# Designing an antibody Fv against Gar1

The target is the H/ACA RNA-protein complex protein Gar1 from a Candidatus Bathyarchaeota archaeon.

Target sequence: MRRIGRVLHMSPSEKAVIKTSRPLRIGENVFDENKKFVGKVFDVFGPVRTPYVEVDVKNRRASDLIGKMLYQLPSKRKKRSKKRK

Starting heavy (HC) and light (LC) chains, each numbered sequentially: VH: DVQLQESGPSLVKPSQTLSLTCSVTGDDFARRNWSWIRKFPGNRLEYMGYVGPSGKTSYNPSLKSRISITRDTSKNQYYLDLNSVTTEDTATYYCANNRLAYWGQGTLVTVSA VL: DIVLTQSPATLSVTPGNSVSLSCRASQSILEFLHWYQQKSHESPRLLIKFASELESGIPSRFSGSGSGTDFTLSINSVETEDFGMYFCQQSYSNPVTFGGGTKLEIK

The two are predicted to dock like this:
């Protein structure tokens, strides 16, 4: 697992907010230190290099995660192959 | 390019429900949060709340249980209902996107007997 | 609620001079502070997001600084189109709140 950042606070929309330099996509799965599913990336905003990320936390409150480190699983190698027969 | 447009009555009587519509173009309406904000006489701005995916809402506690924000994804519209209005609810009402970067032109609603 | 206190309430300036507007939060909001301009009969216009990031399409004479509780909007060489109301807004916690505004007017 790769660390993406600690939860800074709960946003006005009740999402967990992290600041990260790692690439994250909307809808990407996010995990805790025990590899348990936490939720999905809801939004990415702010600086291009170190964006803020809102995580839509499932089955627990975002406020319970403040200060906790969140993780992404290593992405499988993306093959952007040109489709030819 | 996001465009937002408020519509609804400009005059509402006290104790009635203030109802407004916001029409949205140029974004993925169903996957975003959409906000209502109002500006009182005297230049005081108040964030009212939002509606988002699956109809999830969050409201300013100061509006207690008299506010309702709903949406219709088939029309790319979302709605404000404010119950039991008084003259203190007279304001210009704005719809806006989640990050408050794009705003409608605003609509003045006067609450008067 | 997080209270944002803007000062001064009114600021008179001769075009060409520079000004600074203050916004103070009642508790730390990190850098989740945004600045808006609103001219008469117009909607608010986002100028600065996250304390210091200039919004696309906003002139570079606008800049923002600060973090925590104390924030500043600066306008270098004020132009006649800059007169109007300026508001700060926090997105740190619910409810989202705005400052009381600063009126920038011609001296």
């Amino acid at each position: 697992m790769r660390r993406i950042g600690r939860v800074l606070h709960m946003s006005p929309s009740e999402k967990a907010v992290i600041k990260t330099s790692r690439p994250l996509r909307i809808g990407e799965n996010v995990f805790d230190e025990n590899k348990k599913f936490v939720g999905k990336v809801f939004d990415v905003f702010g600086p291009v290099r170190t964006p803020y990320v809102e995580v839509d936390v499932k089955n627990r409150r975002a406020s319970d995660l403040i200060g906790k480190m969140l993780y992404q699983l290593p992405s499988k190698r993306k093959k952007r192959s040109k489709k030819r027969k | 390019d996001v465009q937002l447009q408020e519509s609804g009555p400009s005059l509402v009587k006290p104790s009635q429900t203030l109802s407004l519509t916001c029409s949205v173009t140029g974004d993925d309406f169903a996957r975003r949060n959409w906000s209502w904000i109002r500006k009182f006489p005297g230049n005081r701005l108040e964030y009212m709340g939002y509606v988002g995916p699956s109809g999830k809402t969050s409201y300013n506690p100061s509006l207690k249980s008299r506010i309702s924000i709903t949406r219709d994804t088939s029309k790319n519209q979302y709605y404000l209902d404010l119950n039991s209005v008084t003259t203190e609810d007279t304001a210009t009402y704005y719809c806006a996107n989640n990050r408050l970067a794009y705003w409608g032109q605003g609509t003045l609603v006067t609450v008067s007997a | 609620d997080i209270v944002l206190t803007q000062s001064p309430a009114t600021l008179s300036v001769t075009p060409g001079n520079s000004v600074s507007l203050s916004c103070r939060a009642s508790q730390s909001i990190l850098e989740f502070l945004h600045w808006y301009q609103q001219k008469s009969h117009e909607s608010p216009r986002l100028l600065i997001k996250f304390a210091s990031e200039l919004e696309s399409g906003i002139p570079s004479r606008f800049s923002g600084s600060g973090s925590g509780t104390d924030f500043t909007l600066s306008i270098n060489s004020v132009e006649t189109e800059d007169f109007g109301m300026y508001f700060c807004q926090q997105s740190y916690s619910n409810p989202v709140t705005f400052g009381g505004g600063t009126k920038l007017e011609i001296k």

All structures and changes in binding described here are computed predictions, not measurements.

## 1. LC Y92N/S93A

In CDR-L3, LC Y92 rests against target H9 and hydrogen-bonds to it through the backbone, while LC S93 grazes target P12. Replacing both is predicted to impair binding, and the starting design remains the template. The mutant cannot be placed reliably, perhaps because asparagine covers the histidine less well than a ring does.

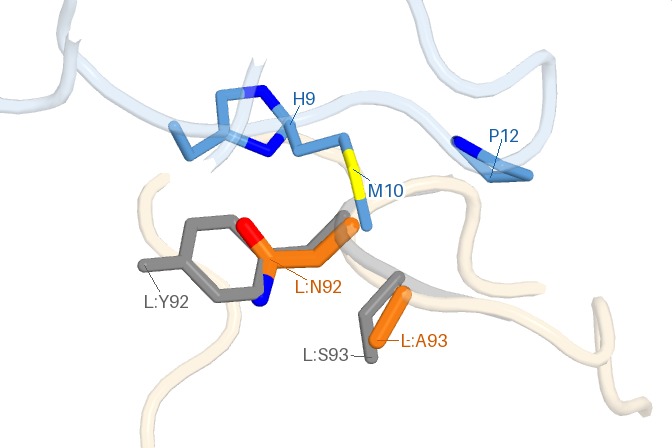
LC Y92N/S93A near target H9, M10 and P12, with old side chains gray, new ones orange and target residues blue. Throughout, dashed lines are the polar contacts of just the one model drawn; the discussion ignores those that don't recur across predictions.

## 2. LC F32N/E53M

LC F32, in CDR-L1, lies against target H9, V17 and Y52. LC E53, in CDR-L2, only brushes target G46 and P47. Predicted binding is about the same, so the template stays. LC N32 keeps just a faint contact with H9, but LC M53 settles against G46 and P47, and HC N33 and S58 gain hydrogen bonds to the target. Losses and gains may cancel.

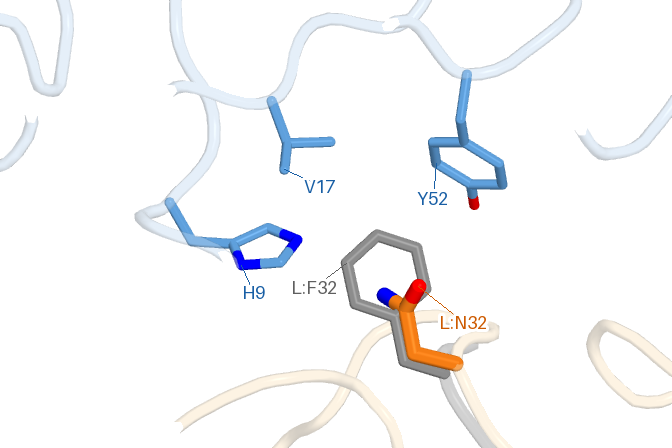
LC F32N with target H9, V17 and Y52.

## 3. HC N33M / LC Y92T

HC N33, in CDR-H1, lightly touches target S13 and F42, and LC Y92 leans on target H9. This pair is predicted to diminish binding greatly and is dropped. With no dependable model of the complex, neither the longer methionine nor the smaller threonine can be singled out.

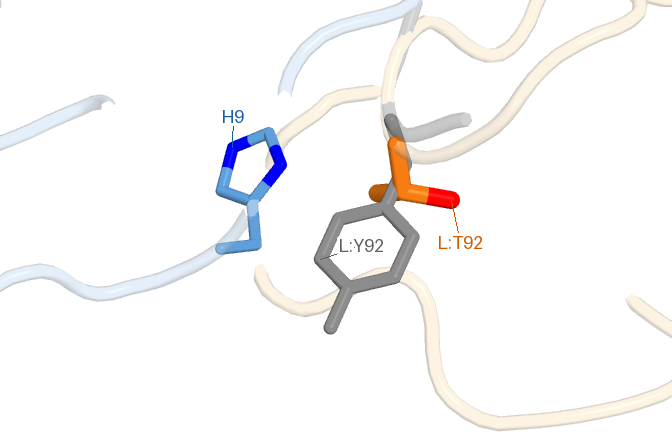
LC Y92T beside target H9, with the mutant laid onto the template's pose.

## 4. HC N98D / LC Y92G

HC N98, in CDR-H3, skims target D43, while LC Y92 covers target H9. Predicted binding is weaker, and the template is unchanged. The binding mode is uncertain, but either edit could be costly: aspartate brings a like charge near D43, and glycine leaves no side chain for H9.

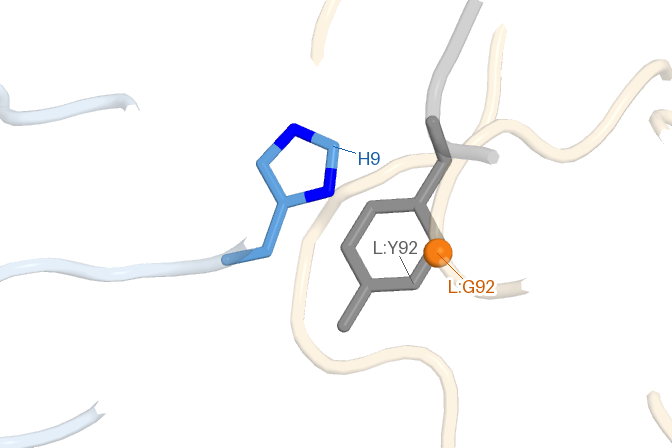
LC Y92G beside target H9.

## 5. LC S93A

LC S93 has only a glancing contact with target P12. This edit alone leaves predicted binding essentially unchanged and is not adopted. Alanine touches P12 just as lightly, so the hydroxyl appears dispensable. That points to LC Y92N as the cause of the first mutant's loss.

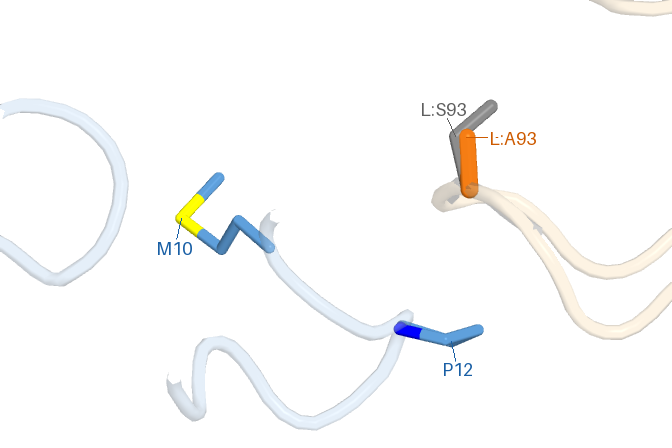
LC S93A with target M10 and P12.

## 6. LC N94A

LC N94, in CDR-L3, sits against target P12. The edit is predicted to boost binding, and this mutant becomes the template. Alanine keeps the contact, and HC N33 and N98 gain hydrogen bonds to target S13. A methyl group probably suits the nonpolar proline ring better than an amide does, and may let the target loop sit closer to the HC.

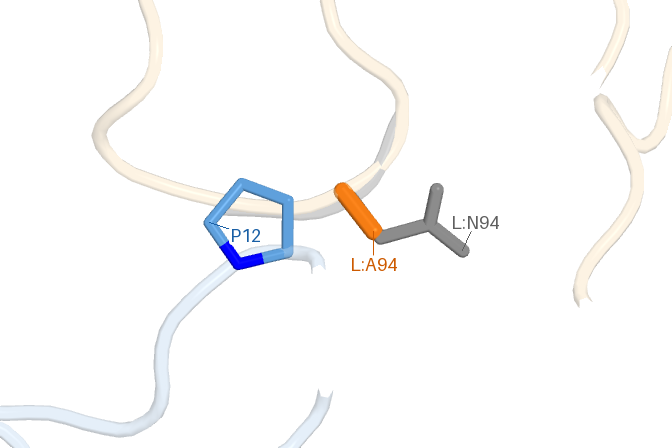
LC N94A beside target P12.

## 7. HC R32K / LC Y92F

HC R32, in CDR-H1, contacts K85 at the target's C terminus, and LC Y92 lies on target H9. Predicted binding holds about level, and the template stays. HC K32 finds no lasting partner. LC F92 keeps both the packing and the backbone hydrogen bond with H9, suggesting that the tyrosine hydroxyl is unnecessary.

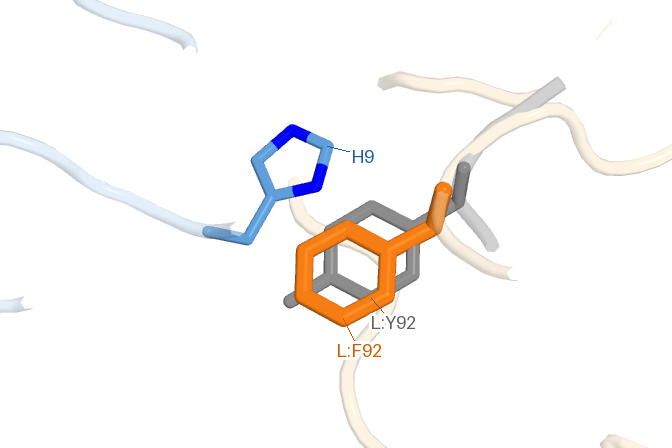
LC Y92F beside target H9.

## 8. HC Y50S/R99K

HC Y50, in CDR-H2, presses on target S13. HC R99, in CDR-H3, forms salt bridges with target D43 and E54 and lies against F45. The mutant is predicted to impair binding and is set aside.

HC S50 loses touch with the target, HC K99 retains only the D43 bridge, and the hydrogen bonds to S13 disappear. Arginine's broad guanidinium group probably spans the acidic pair better than lysine can, though the lost tyrosine may matter too.

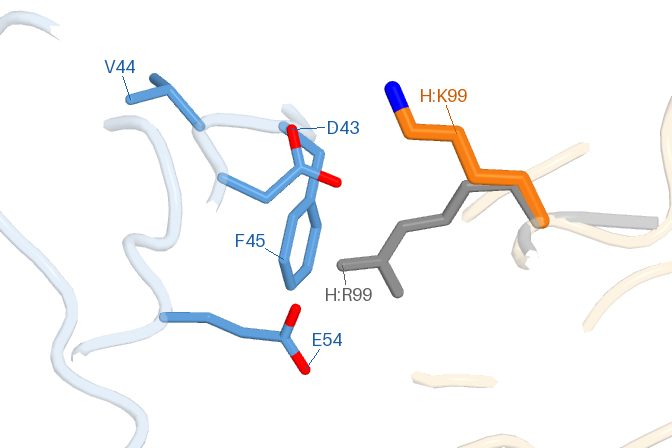
HC R99K with target D43, V44, F45 and E54.

## 9. LC E53L/S93A

LC E53 brushes target G46 and P47, and LC S93 grazes target P12. Predicted binding is stronger, and both edits enter the template. LC L53 nestles against G46 and P47, whereas LC A93 only skims target M10 and P12. Since LC S93A was neutral on the starting design, leucine is the likelier contributor, offering a nonpolar surface to a loop with no charge at these positions to pair with glutamate.

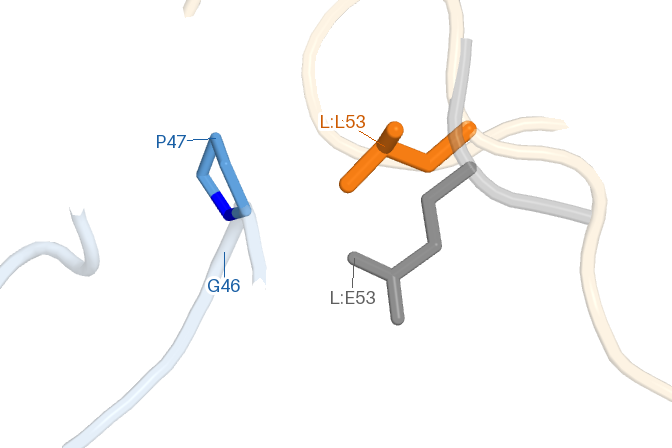
LC E53L with target G46 and P47.

## 10. LC F50D/Y92L

LC F50, in CDR-L2, lies over target F45 and G46, and LC Y92 meets target H9. Little changes in predicted binding, so the template stands. LC D50 makes only faint contact, and LC F32 loses target V17. LC L92 preserves the packing and backbone bond with H9, so this position apparently need not be aromatic.

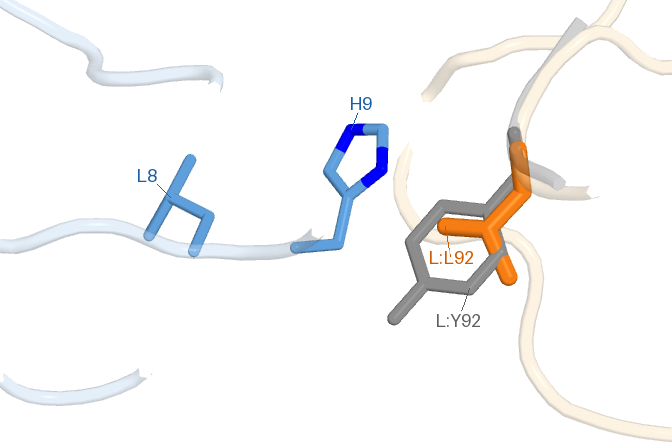
LC Y92L with target L8 and H9.

## 11. LC Y92S/A94M

LC Y92 and A94 rest on target H9 and P12, respectively. Predicted binding is much weaker, and neither edit is kept. LC S92 holds the backbone bond but loses the packing, LC M94 hardly meets P12, and LC L53 loses target G46. Serine may be too small for its site, methionine too long for its own, or both.

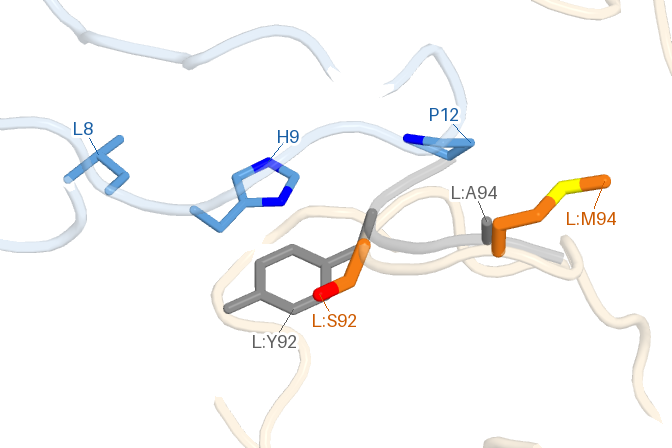
LC Y92S/A94M with target L8, H9 and P12.

## 12. LC F50N/Y92F

LC F50 covers target F45 and G46, while LC Y92 lies against target H9. Together these edits are predicted to improve binding, giving a new template. LC F92 keeps the H9 contacts, LC N50 now meets target Y52, and LC F32 reaches F45. LC E31, however, loses its packing with Y52 and its salt bridge to target K19. The smaller residue at LC 50 may give LC F32 room, but neither edit is tested alone.

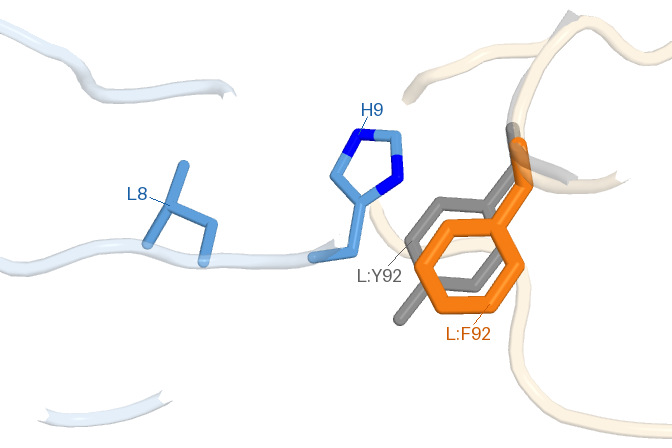
LC Y92F with target L8 and H9.

## 13. LC L30T/F92K

LC L30, in CDR-L1, grazes target L8 and H9, and LC F92 both packs and hydrogen-bonds with H9. The mutant is about neutral for predicted binding and is not adopted. LC T30 has no steady partner. LC K92 loses the backbone bond but still lies against H9, presumably using its long aliphatic stem. LC E31 regains its bridge to target K19, which may offset the losses.

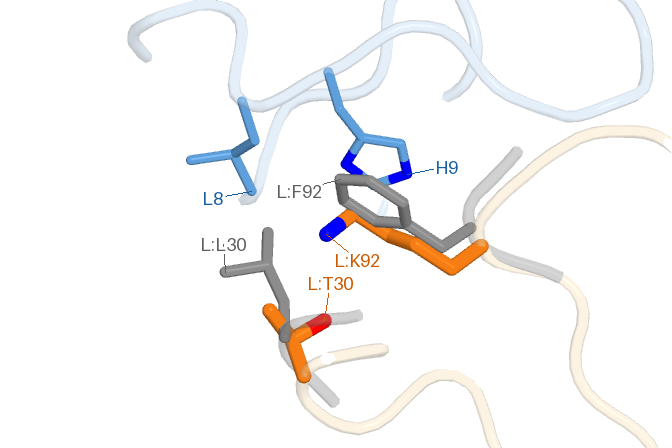
LC L30T/F92K with target L8 and H9.

## 14. LC L30F

LC L30 sits at the fringe of target L8 and H9. The edit is predicted to diminish binding, so leucine stays. LC F30 makes no lasting contact and LC N50 loses target Y52, although the LC E31 bridge to target K19 returns. The rigid ring may fit this edge poorly, but the contacts only partly explain the loss.

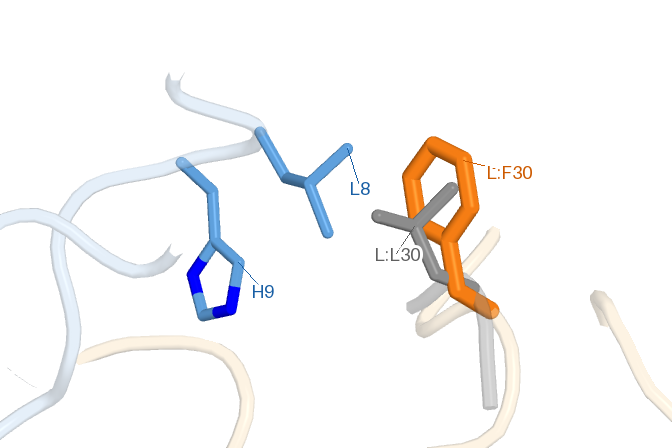
LC L30F with target L8 and H9.

## 15. HC N98D / LC F32Y

HC N98 lightly touches target S13, D43 and E54, while LC F32 sits among target H9, V17, F45 and Y52. The pair is predicted to impair binding severely and is dropped. No reliable structure emerges. Aspartate could be repelled by the target's acidic pair, as in mutant 4, or the added hydroxyl could crowd a snug site.

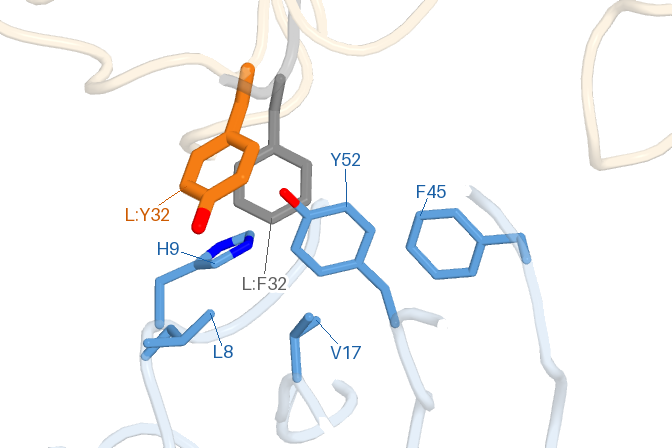
LC F32Y among target L8, H9, V17, F45 and Y52, with the mutant laid onto the template's pose.

## 16. LC L30F/A93S

LC L30 skims target L8 and H9, and LC A93 skims target M10 and P12. Predicted binding is weaker, and the template stays. LC F30 again finds no stable contact, while LC S93 just reaches P12. Because LC L30F is unfavorable alone, it probably accounts for the result.

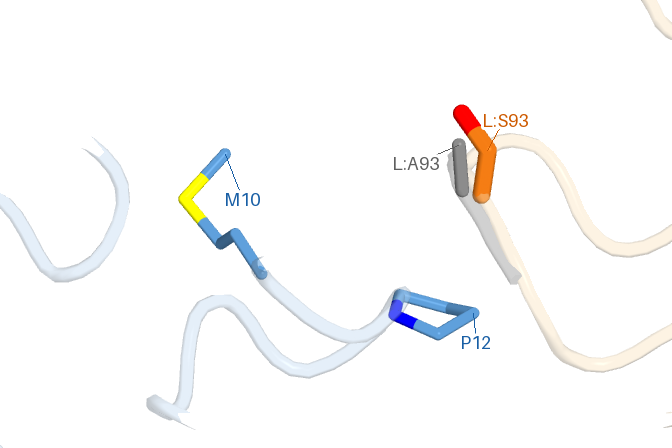
LC A93S with target M10 and P12.

## 17. HC R32L / LC L30M

In this template, HC R32 brushes target I26 and D43, and LC L30 brushes target L8 and H9. The pair is predicted to boost binding, and both edits are kept.

LC M30 settles against L8, perhaps because its flexible chain fits where a ring does not. HC L32 only grazes target F42, but neighboring HC R31 now contacts I26 and hydrogen-bonds to the F42 backbone. HC N98 gains a bond to D43, while HC N33 loses its bond to target S13 and LC N50 leaves target Y52. Either edit could drive the gain.

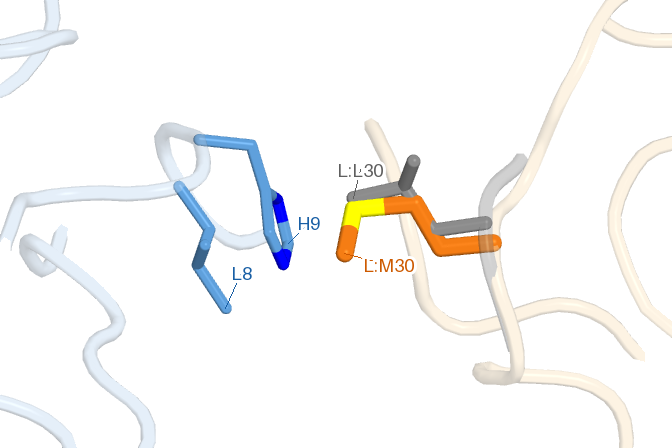
LC L30M with target L8 and H9.

## The final design

Mutant 17 is the best design overall, carrying HC R32L and LC L30M/F50N/E53L/Y92F/S93A/N94A. Its interface is modelled with confidence, and its predicted binding is much stronger than that of the starting design.

Final sequences: VH: DVQLQESGPSLVKPSQTLSLTCSVTGDDFARLNWSWIRKFPGNRLEYMGYVGPSGKTSYNPSLKSRISITRDTSKNQYYLDLNSVTTEDTATYYCANNRLAYWGQGTLVTVSA VL: DIVLTQSPATLSVTPGNSVSLSCRASQSIMEFLHWYQQKSHESPRLLIKNASLLESGIPSRFSGSGSGTDFTLSINSVETEDFGMYFCQQSFAAPVTFGGGTKLEIK

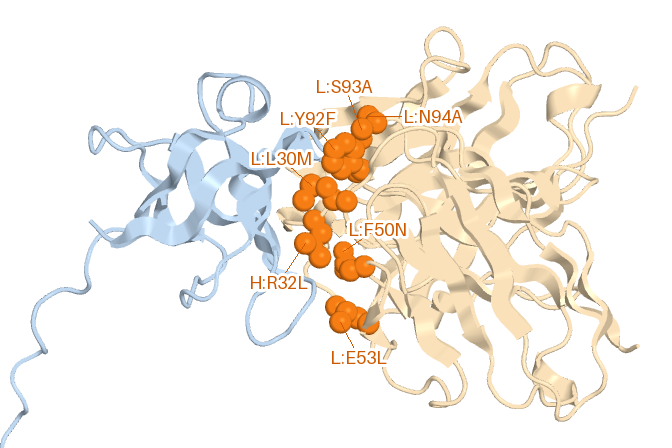
The final complex, with the target pale blue, the binder pale orange and side chains that differ from the start as orange spheres.

## What Gar1 wants from a binder

The predictions favor nonpolar side chains of suitable size across the LC. Target H9 is best covered by a substantial residue at LC 92: phenylalanine and tyrosine serve, and leucine and lysine appear tolerated. Target P12 favors a small alanine at LC 94, with LC V96 alongside. The target's G46 and P47 suit leucine at LC 53, and its L8 suits methionine at LC 30. LC F32 spans target H9, F45 and Y52, while neighboring LC 50 need not be aromatic.

On the HC, the models favor keeping R99 against target D43 and E54, with a neutral N98 beside it. HC Y50 meets target S13, HC K56 pairs with target E14, and HC R31, N33 and P53 gather around target F42.

The predictions disfavor phenylalanine at LC 30 and small residues at LC 92. Judging only from paired edits, they also argue against aspartate at HC 98, methionine at HC 33 or LC 94, tyrosine at LC 32, and giving up HC Y50 and R99 together.